A nanobody against a Txe/YoeB family toxin

The target was a bacterial Txe/YoeB family addiction module toxin: MEVAFTDDAKVDLNYWKDHNNPKIKERISQLILSIRQHPFKGIGKPEPLKHNLSGMWSRRIDSGNRLVYEVSKERITIHGLRGHYKKR

The starting binder was a 125-residue nanobody: QVQLVESGGGLVQAGGSLRLSCAASGRTSSIDAIGWFRQAPGKEREFVAAIEWDGGSTYYADSVKGRFTISRDNAKNTVYLQMNSLKPEDTAVYYCAASALLSGYYSPPALYAYWGQGTQVTVSS

This is the structural model for those sequences.
Amino acid sequence: MEVAFTDDAKVDLNYWKDHNNPKIKERISQLILSIRQHPFKGIGKPEPLKHNLSGMWSRRIDSGNRLVYEVSKERITIHGLRGHYKKR
Amino acid sequence: QVQLVESGGGLVQAGGSLRLSCAASGRTSSIDAIGWFRQAPGKEREFVAAIEWDGGSTYYADSVKGRFTISRDNAKNTVYLQMNSLKPEDTAVYYCAASALLSGYYSPPALYAYWGQGTQVTVSS
């Protein structure tokens, strides 16, 4: 199963690099690998999102930050890596 | 945003050599590492080698150790893959990729956010 990043997710990656936060970057890496292995179970309290984000899922990075992703048959798409979620 | 462009692919006889290039442009401050991956027809994309953007530490898949060398030209934002002693099983499309996440995880393609278009390497017997 392939993993892809939206432009918004890439902006969030740049944020974490710019703020030199190796613990957050390692947590994000672990979450992505967990999602690829088991998209709906695992670390970070996987949770389906509702309302305007129906069809997406989240994992907890820390108290203030979530990883938001979408699962399709052949692909996992990472939509956001900072805050609760972000619109474009 | 980071753009990556591969070059240097081609047809070569077994035992021969090729040098692939990966030119990075755009927001290169986003790069923690550059990796090379390859994909043969009907197979999954496989890790070949990686180099840390700063510090220059290198990592290799077992199948290429001793034959391939990854390096970076600090002045040009270009990463090279020197491929020696090529074998028919090295035939694949070779991709360079960039990661902004790496801390000890160099081989999973899932952690690379930026990808080049690929360059074909064909090794004839």
């Amino acid at each position: 199963m392939e993993v892809a990043f939206t432009d918004d997710a890439k902006v969030d990656l740049n944020y974490w690099k710019d703020h030199n936060n190796p613990k957050i970057k390692e947590r994000i890496s672990q979450l992505i690998l967990s999602i690829r292995q088991h998209p709906f179970k695992g670390i970070g309290k996987p949770e389906p999102l509702k309302h305007n984000l129906s069809g997406m899922w989240s994992r907890r990075i820390d108290s203030g930050n979530r990883l938001v992703y979408e699962v399709s048959k052949e692909r996992i798409t990472i939509h956001g890596l900072r805050g609760h979620y972000k619109k474009r | 945003q980071v753009q990556l462009v591969e070059s240097g692919g081609g047809l070569v006889q077994a035992g021969g050599s090729l040098r692939l290039s990966c030119a990075a442009s755009g927001r290169t401050s986003s790069i923690d590492a550059i990796g090379w991956f390859r994909q043969a027809p009907g197979k999954e994309r496989e890790f070949v080698a990686a180099i840390e953007w700063d510090g220059g530490s290198t990592y290799y898949a077992d199948s290429v150790k001793g034959r391939f060398t990854i390096s970076r030209d600090n002045a040009k934002n270009t990463v090279y893959l020197q491929m020696n002693s090529l074998k028919p099983e090295d035939t694949a499309v070779y991709y360079c990729a960039a990661s902004a996440l790496l801390s000890g995880y160099y081989s999973p393609p899932a952690l690379y956010a930026y990808w080049g278009q690929g360059t074909q390497v064909t090794v004839s017997s």

Both chains are numbered sequentially, without an antibody numbering scheme. The site was a largely helical face of the toxin, with a polar side (K10, N14, K17, D18, K25) and a hydrophobic side (L13, I28, I32, L33, and strand residues V3 and F5). The binder's CDR1 loop met the polar side, while CDR3 covered the hydrophobic side.

All structures and outcomes here came from computational prediction, not from an assay. Every mutation was in the binder, and each mutant was compared with the template, the best design up to that point.

The first mutant was R27Q in CDR1, where arginine lay against target N14 and formed a salt bridge with target D18. Put simply, R27Q made the binder stick far less tightly in the model. Glutamine only grazed N14 and, being shorter and uncharged, could not replace the salt bridge, which probably explained the loss.

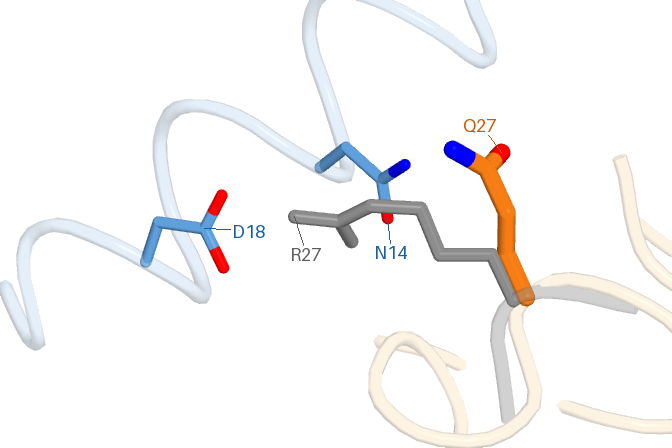
R27Q beside target N14 and D18, with the old side chain in gray, the new one in orange and target residues in blue. Each close-up shows one of several predicted models, with close polar atoms joined by dashes; the text counts only contacts that most of the models share.

S30E replaced a CDR1 serine that hydrogen-bonded to target N14. Modeling suggested that, upon this mutation, the binder lost much of its affinity. The mutant could not be placed reliably on the toxin. A long, charged side chain may have fitted poorly where a small hydroxyl had served.

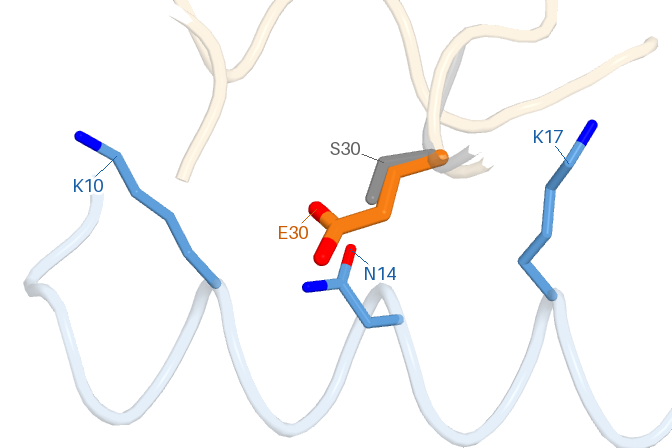
S30E laid onto the template's pose, near target K10, N14 and K17.

I31P, D32L and L101E came together. The I31 backbone hydrogen-bonded to target K17, D32 formed salt bridges with target K17 and K25, and L101 in CDR3 nestled among target L13, K25 and I28. Their predicted effect was to lower affinity sharply. No dependable pose emerged. Constraining the backbone, removing a paired charge and putting a charge among hydrophobic groups were all plausible causes.

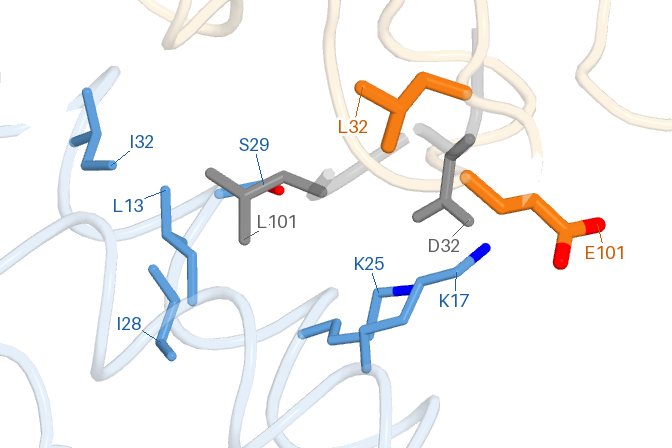
L101E and D32L laid onto the template's pose, near target L13, K17, K25, I28, S29 and I32.

D32Q, L101P and Y105W altered the same aspartate and leucine, along with a CDR3 tyrosine resting on target L33. In short, this mutant was predicted to stick much less tightly. Its placement was uncertain, and the lost charge, the proline and the larger ring could each have contributed.

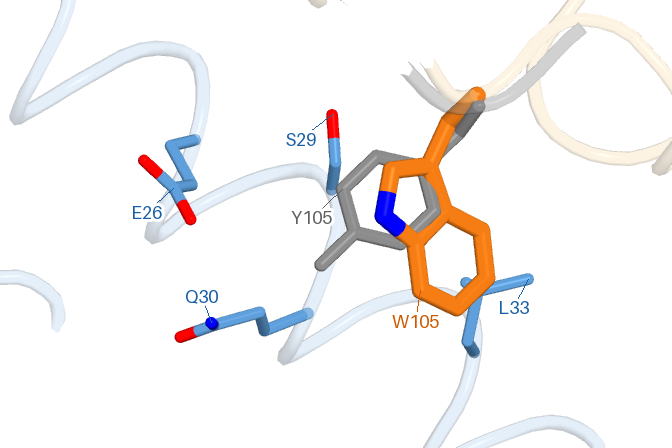
Y105W laid onto the template's pose, near target E26, S29, Q30 and L33.

The next mutant carried S30N, A100G and L111I. S30 hydrogen-bonded to target N14, the A100 backbone to target K25, and L111 lay against target S29, I32 and L33. Modeling suggested a large loss of affinity. Again the pose was unreliable, so the cause stayed unclear, though even seemingly conservative mutations change shape: isoleucine branches closer to the backbone than leucine.

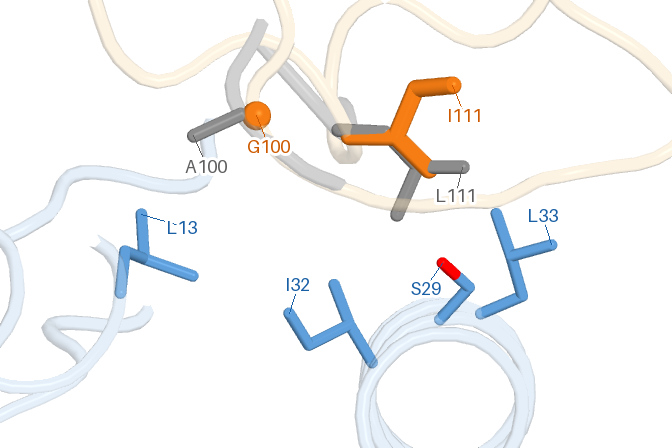
L111I and A100G, with target L13, S29, I32 and L33.

L102G removed a CDR3 side chain that had no lasting contact with the toxin. This raised the predicted affinity, and the mutant became the template. Glycine made no steady contact either, but binder Y105 gained a hydrogen bond to target E26. The added flexibility may have let the loop settle differently.

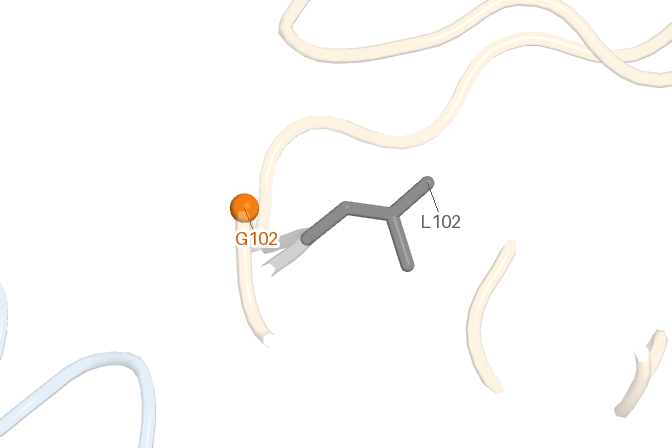
L102G, with no target residue close enough to be drawn.

S57N, P108Q and A113P followed. S57 in CDR2 had no regular contact, while in CDR3, P108 touched target L33 and A113 touched target F5. Put simply, the modeled binder stuck more tightly, and all three were carried forward. N57 stayed off the interface, Q108 still met L33, and P113 reached target K10 and L13 as well as F5. Binder D32 lost its packing against target K17, and L101 against target K25. Proline's broader contact may have helped, but its contribution was not isolated.

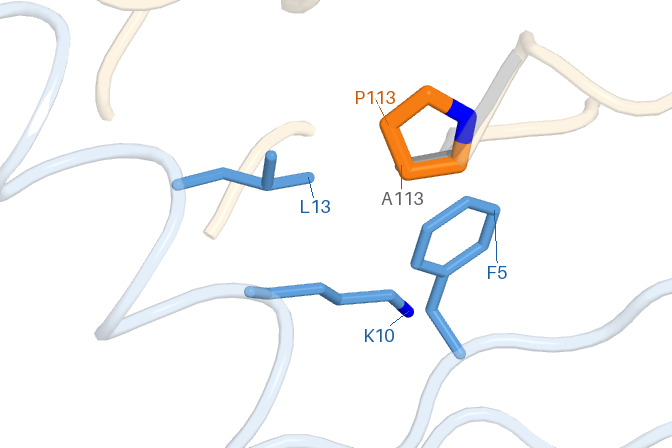
A113P beside target F5, K10 and L13.

A100G was then tried alone, removing a methyl group that now touched target L13. Modeling suggested that the binder retained about the same affinity, so the template was unchanged. The glycine backbone hydrogen-bonded to target K25, perhaps offsetting the lost packing.

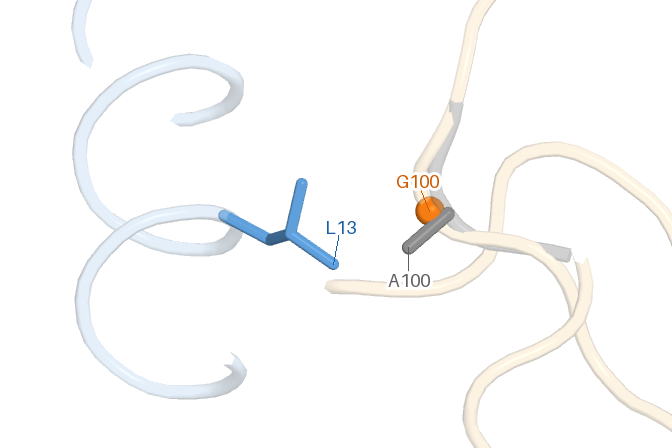
A100G beside target L13.

Q108L replaced the glutamine lying against target L33. Its computed effect was to lower affinity. Leucine also touched L33, so the contacts did not explain the result. A hydrophobic neighbor evidently did not guarantee that a more hydrophobic side chain would help.

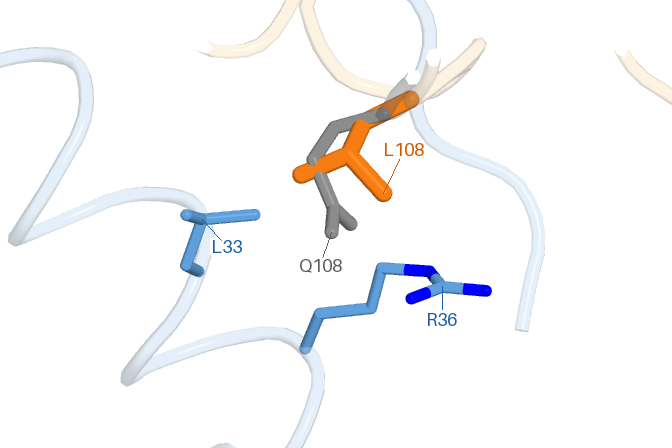
Q108L beside target L33 and R36.

D32Y exchanged the aspartate paired with target K17 and K25 for an aromatic residue. The binder was predicted to stick less tightly. Tyrosine leaned against K17, but the salt bridges disappeared, as did the backbone hydrogen bond from binder I31 to K17. Packing was apparently a poor substitute for a negative charge between lysines.

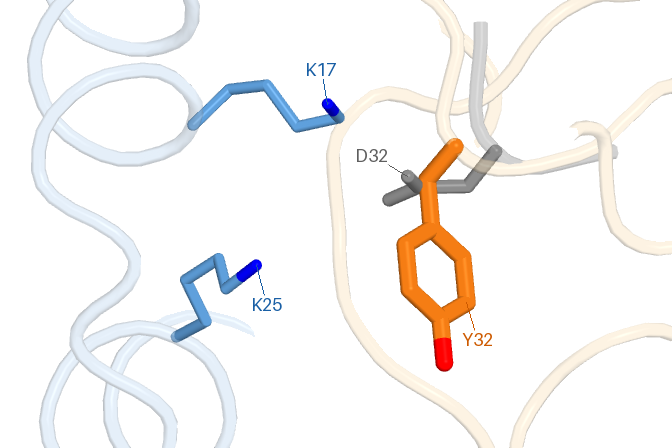
D32Y beside target K17 and K25.

A33I was combined with A100G. Binder A33 in CDR1 had no steady target contact, and A100 touched target L13. Modeling suggested that the binder gained affinity, and this mutant became the template. G100 hydrogen-bonded through its backbone to target K25, and packing returned between D32 and target K17 and between L101 and K25, although the I31 bond to K17 was lost. Since A100G alone had been neutral, the gain seemed to need A33I, by itself or with the glycine. I33 stayed off the interface and may have supported the loops indirectly.

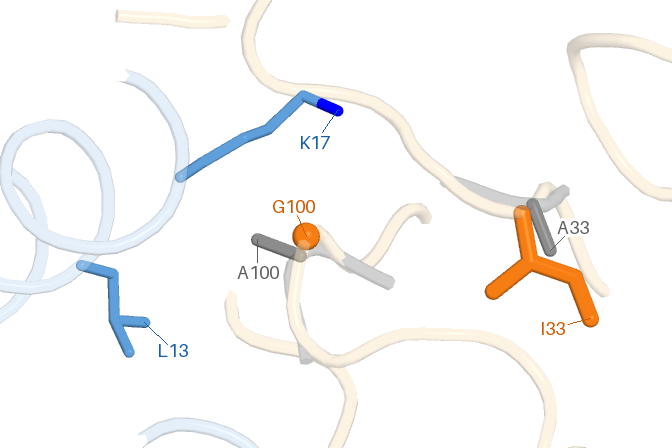
A100G and A33I, with target L13 and K17.

A110Y and P113E changed the CDR3 alanine touching target V3 and the proline touching target F5, K10 and L13. Together they lowered the predicted affinity. Y110 still met V3 and added packing and a hydrogen bond with target R36, while E113 kept proline's partners. The extra contacts brought no net benefit, possibly because of tyrosine's bulk or the charge placed beside F5 and L13.

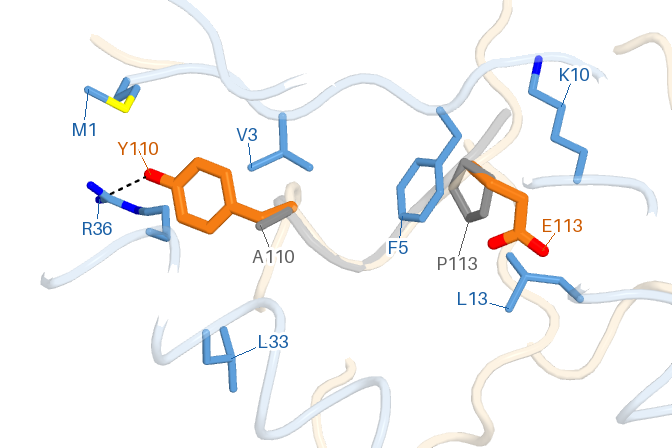
A110Y and P113E, with target M1, V3, F5, K10, L13, L33 and R36.

R27L, L101K and Y114D replaced the arginine paired with target D18, the leucine among target L13, K25 and I28, and a CDR3 tyrosine lying along target K10. Put simply, the mutant stuck far less tightly in the model. It had no trustworthy pose. Losing the salt bridge and putting charges in place of packing residues were likely costs, though they could not be separated.

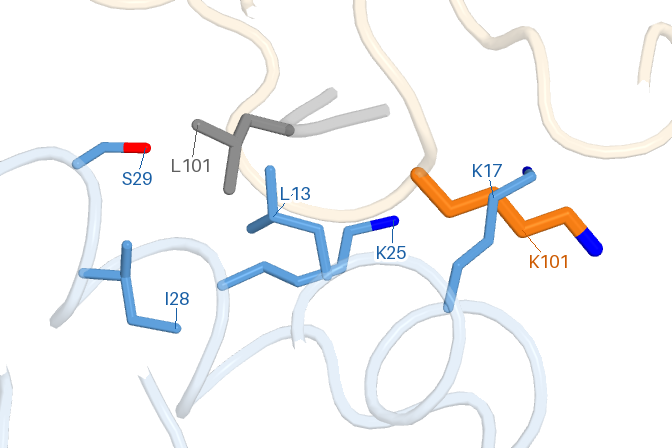
L101K laid onto the template's pose, near target L13, K17, K25, I28 and S29.

S29N and Y114R came next. Binder S29 in CDR1 only brushed target K17, and Y114 rested on target K10. Modeling suggested that the binder lost affinity. N29 made slight contact with target K17 and D18. R114 still touched K10 and hydrogen-bonded to target N14, but binder S30 lost its own bond to N14. That exchange, or a positive charge beside K10, may have been unfavorable.

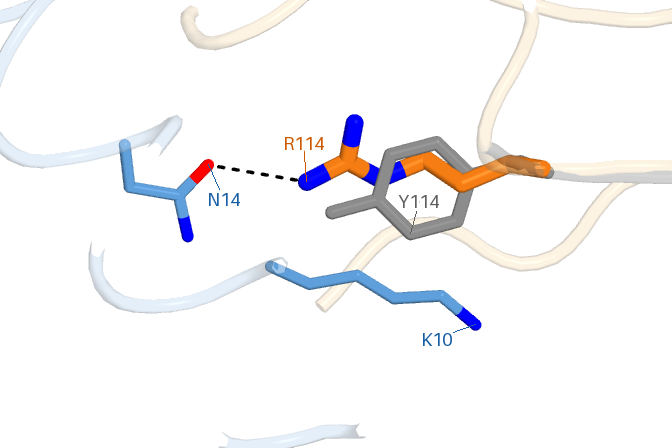
Y114R beside target K10 and N14.

P113M replaced the proline against target F5, K10 and L13. It left the computed affinity essentially unchanged and was not kept. Methionine met the same residues and added a backbone hydrogen bond to K10. Binder R27 gained a hydrogen bond to target N14, while D32 lost its packing against target K17. A flexible nonpolar chain apparently served about as well as the ring.

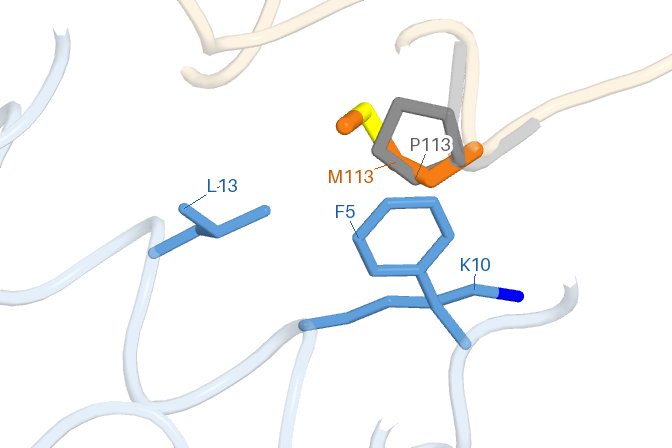
P113M beside target F5, K10 and L13.

R27Q was revisited with Y105F and A110G. R27 paired with target D18, Y105 hydrogen-bonded to target E26 and touched target S29 and L33, and A110 met target V3. This binder was predicted to stick much less tightly. Q27 hydrogen-bonded to target N14 but lacked the salt bridge. F105 lay against target S29, Q30 and L33 without the E26 bond, and G110 only skimmed target V3, F5 and I32. R27Q had been costly alone in the starting design, so the other mutations' share was uncertain.

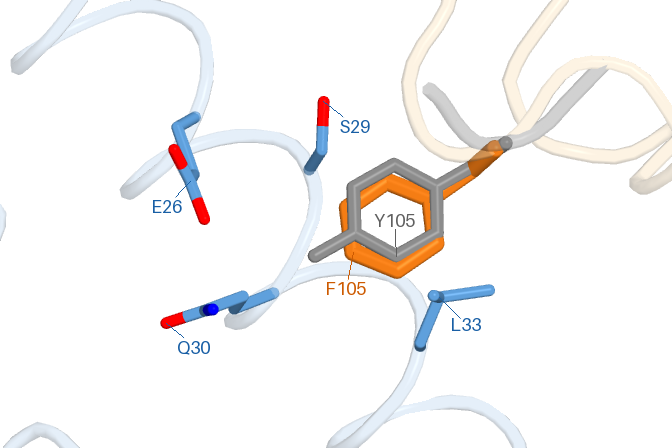
Y105F beside target E26, S29, Q30 and L33.

L101I and P113I put isoleucine in place of the leucine touching target L13, K25 and I28 and the proline touching target F5, K10 and L13. Modeling suggested a steep fall in affinity. I113 kept the same partners, but I101 traded K25 and I28 for target S29, and the G100 backbone bond to K25 was lost. This pointed toward a shape mismatch at position 101, although neither mutation was tested alone.

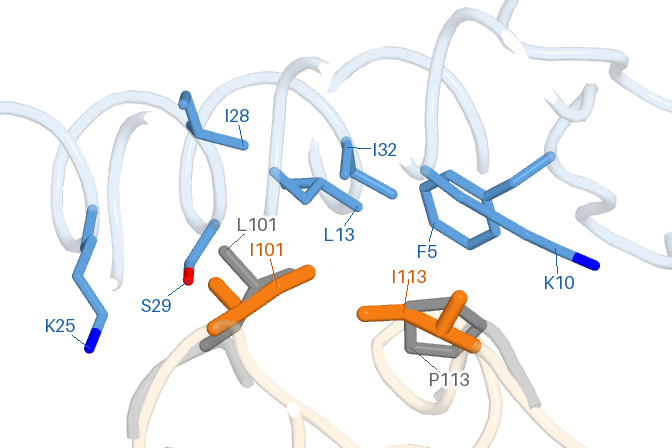
L101I and P113I, with target F5, K10, L13, K25, I28, S29 and I32.

The best design carried A33I, S57N, A100G, L102G, P108Q and A113P. It had a confidently modeled interface and was predicted to bind far better than the starting nanobody.

Its sequence was: QVQLVESGGGLVQAGGSLRLSCAASGRTSSIDIIGWFRQAPGKEREFVAAIEWDGGNTYYADSVKGRFTISRDNAKNTVYLQMNSLKPEDTAVYYCAASGLGSGYYSQPALYPYWGQGTQVTVSS

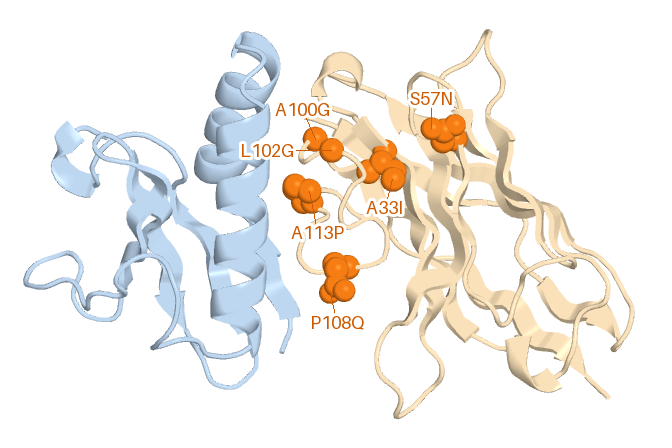
The final complex, with the target in pale blue, the binder in pale orange and side chains that differ from the start as orange spheres.

On the toxin's polar side, the predictions favored complementary CDR1 side chains: a positive R27 for target D18, a small hydroxyl at S30 for target N14, and a negative D32 for target K17 and K25. In CDR3, they favored L101 against target L13 and I28, L111 against target I32 and L33, Y105 reaching target E26, a small A110 by target V3, and Y114 along target K10, though these preferences rested on combined mutations. Position 113 accepted proline or methionine over target F5, and glutamine outdid leucine at 108. Away from the contacts, glycine at 102 helped, as did isoleucine at 33 when paired with G100. The predictions argued against removing the salt bridges, enlarging S30, replacing L101 even with its isomer, or assuming that extra contacts mean tighter binding.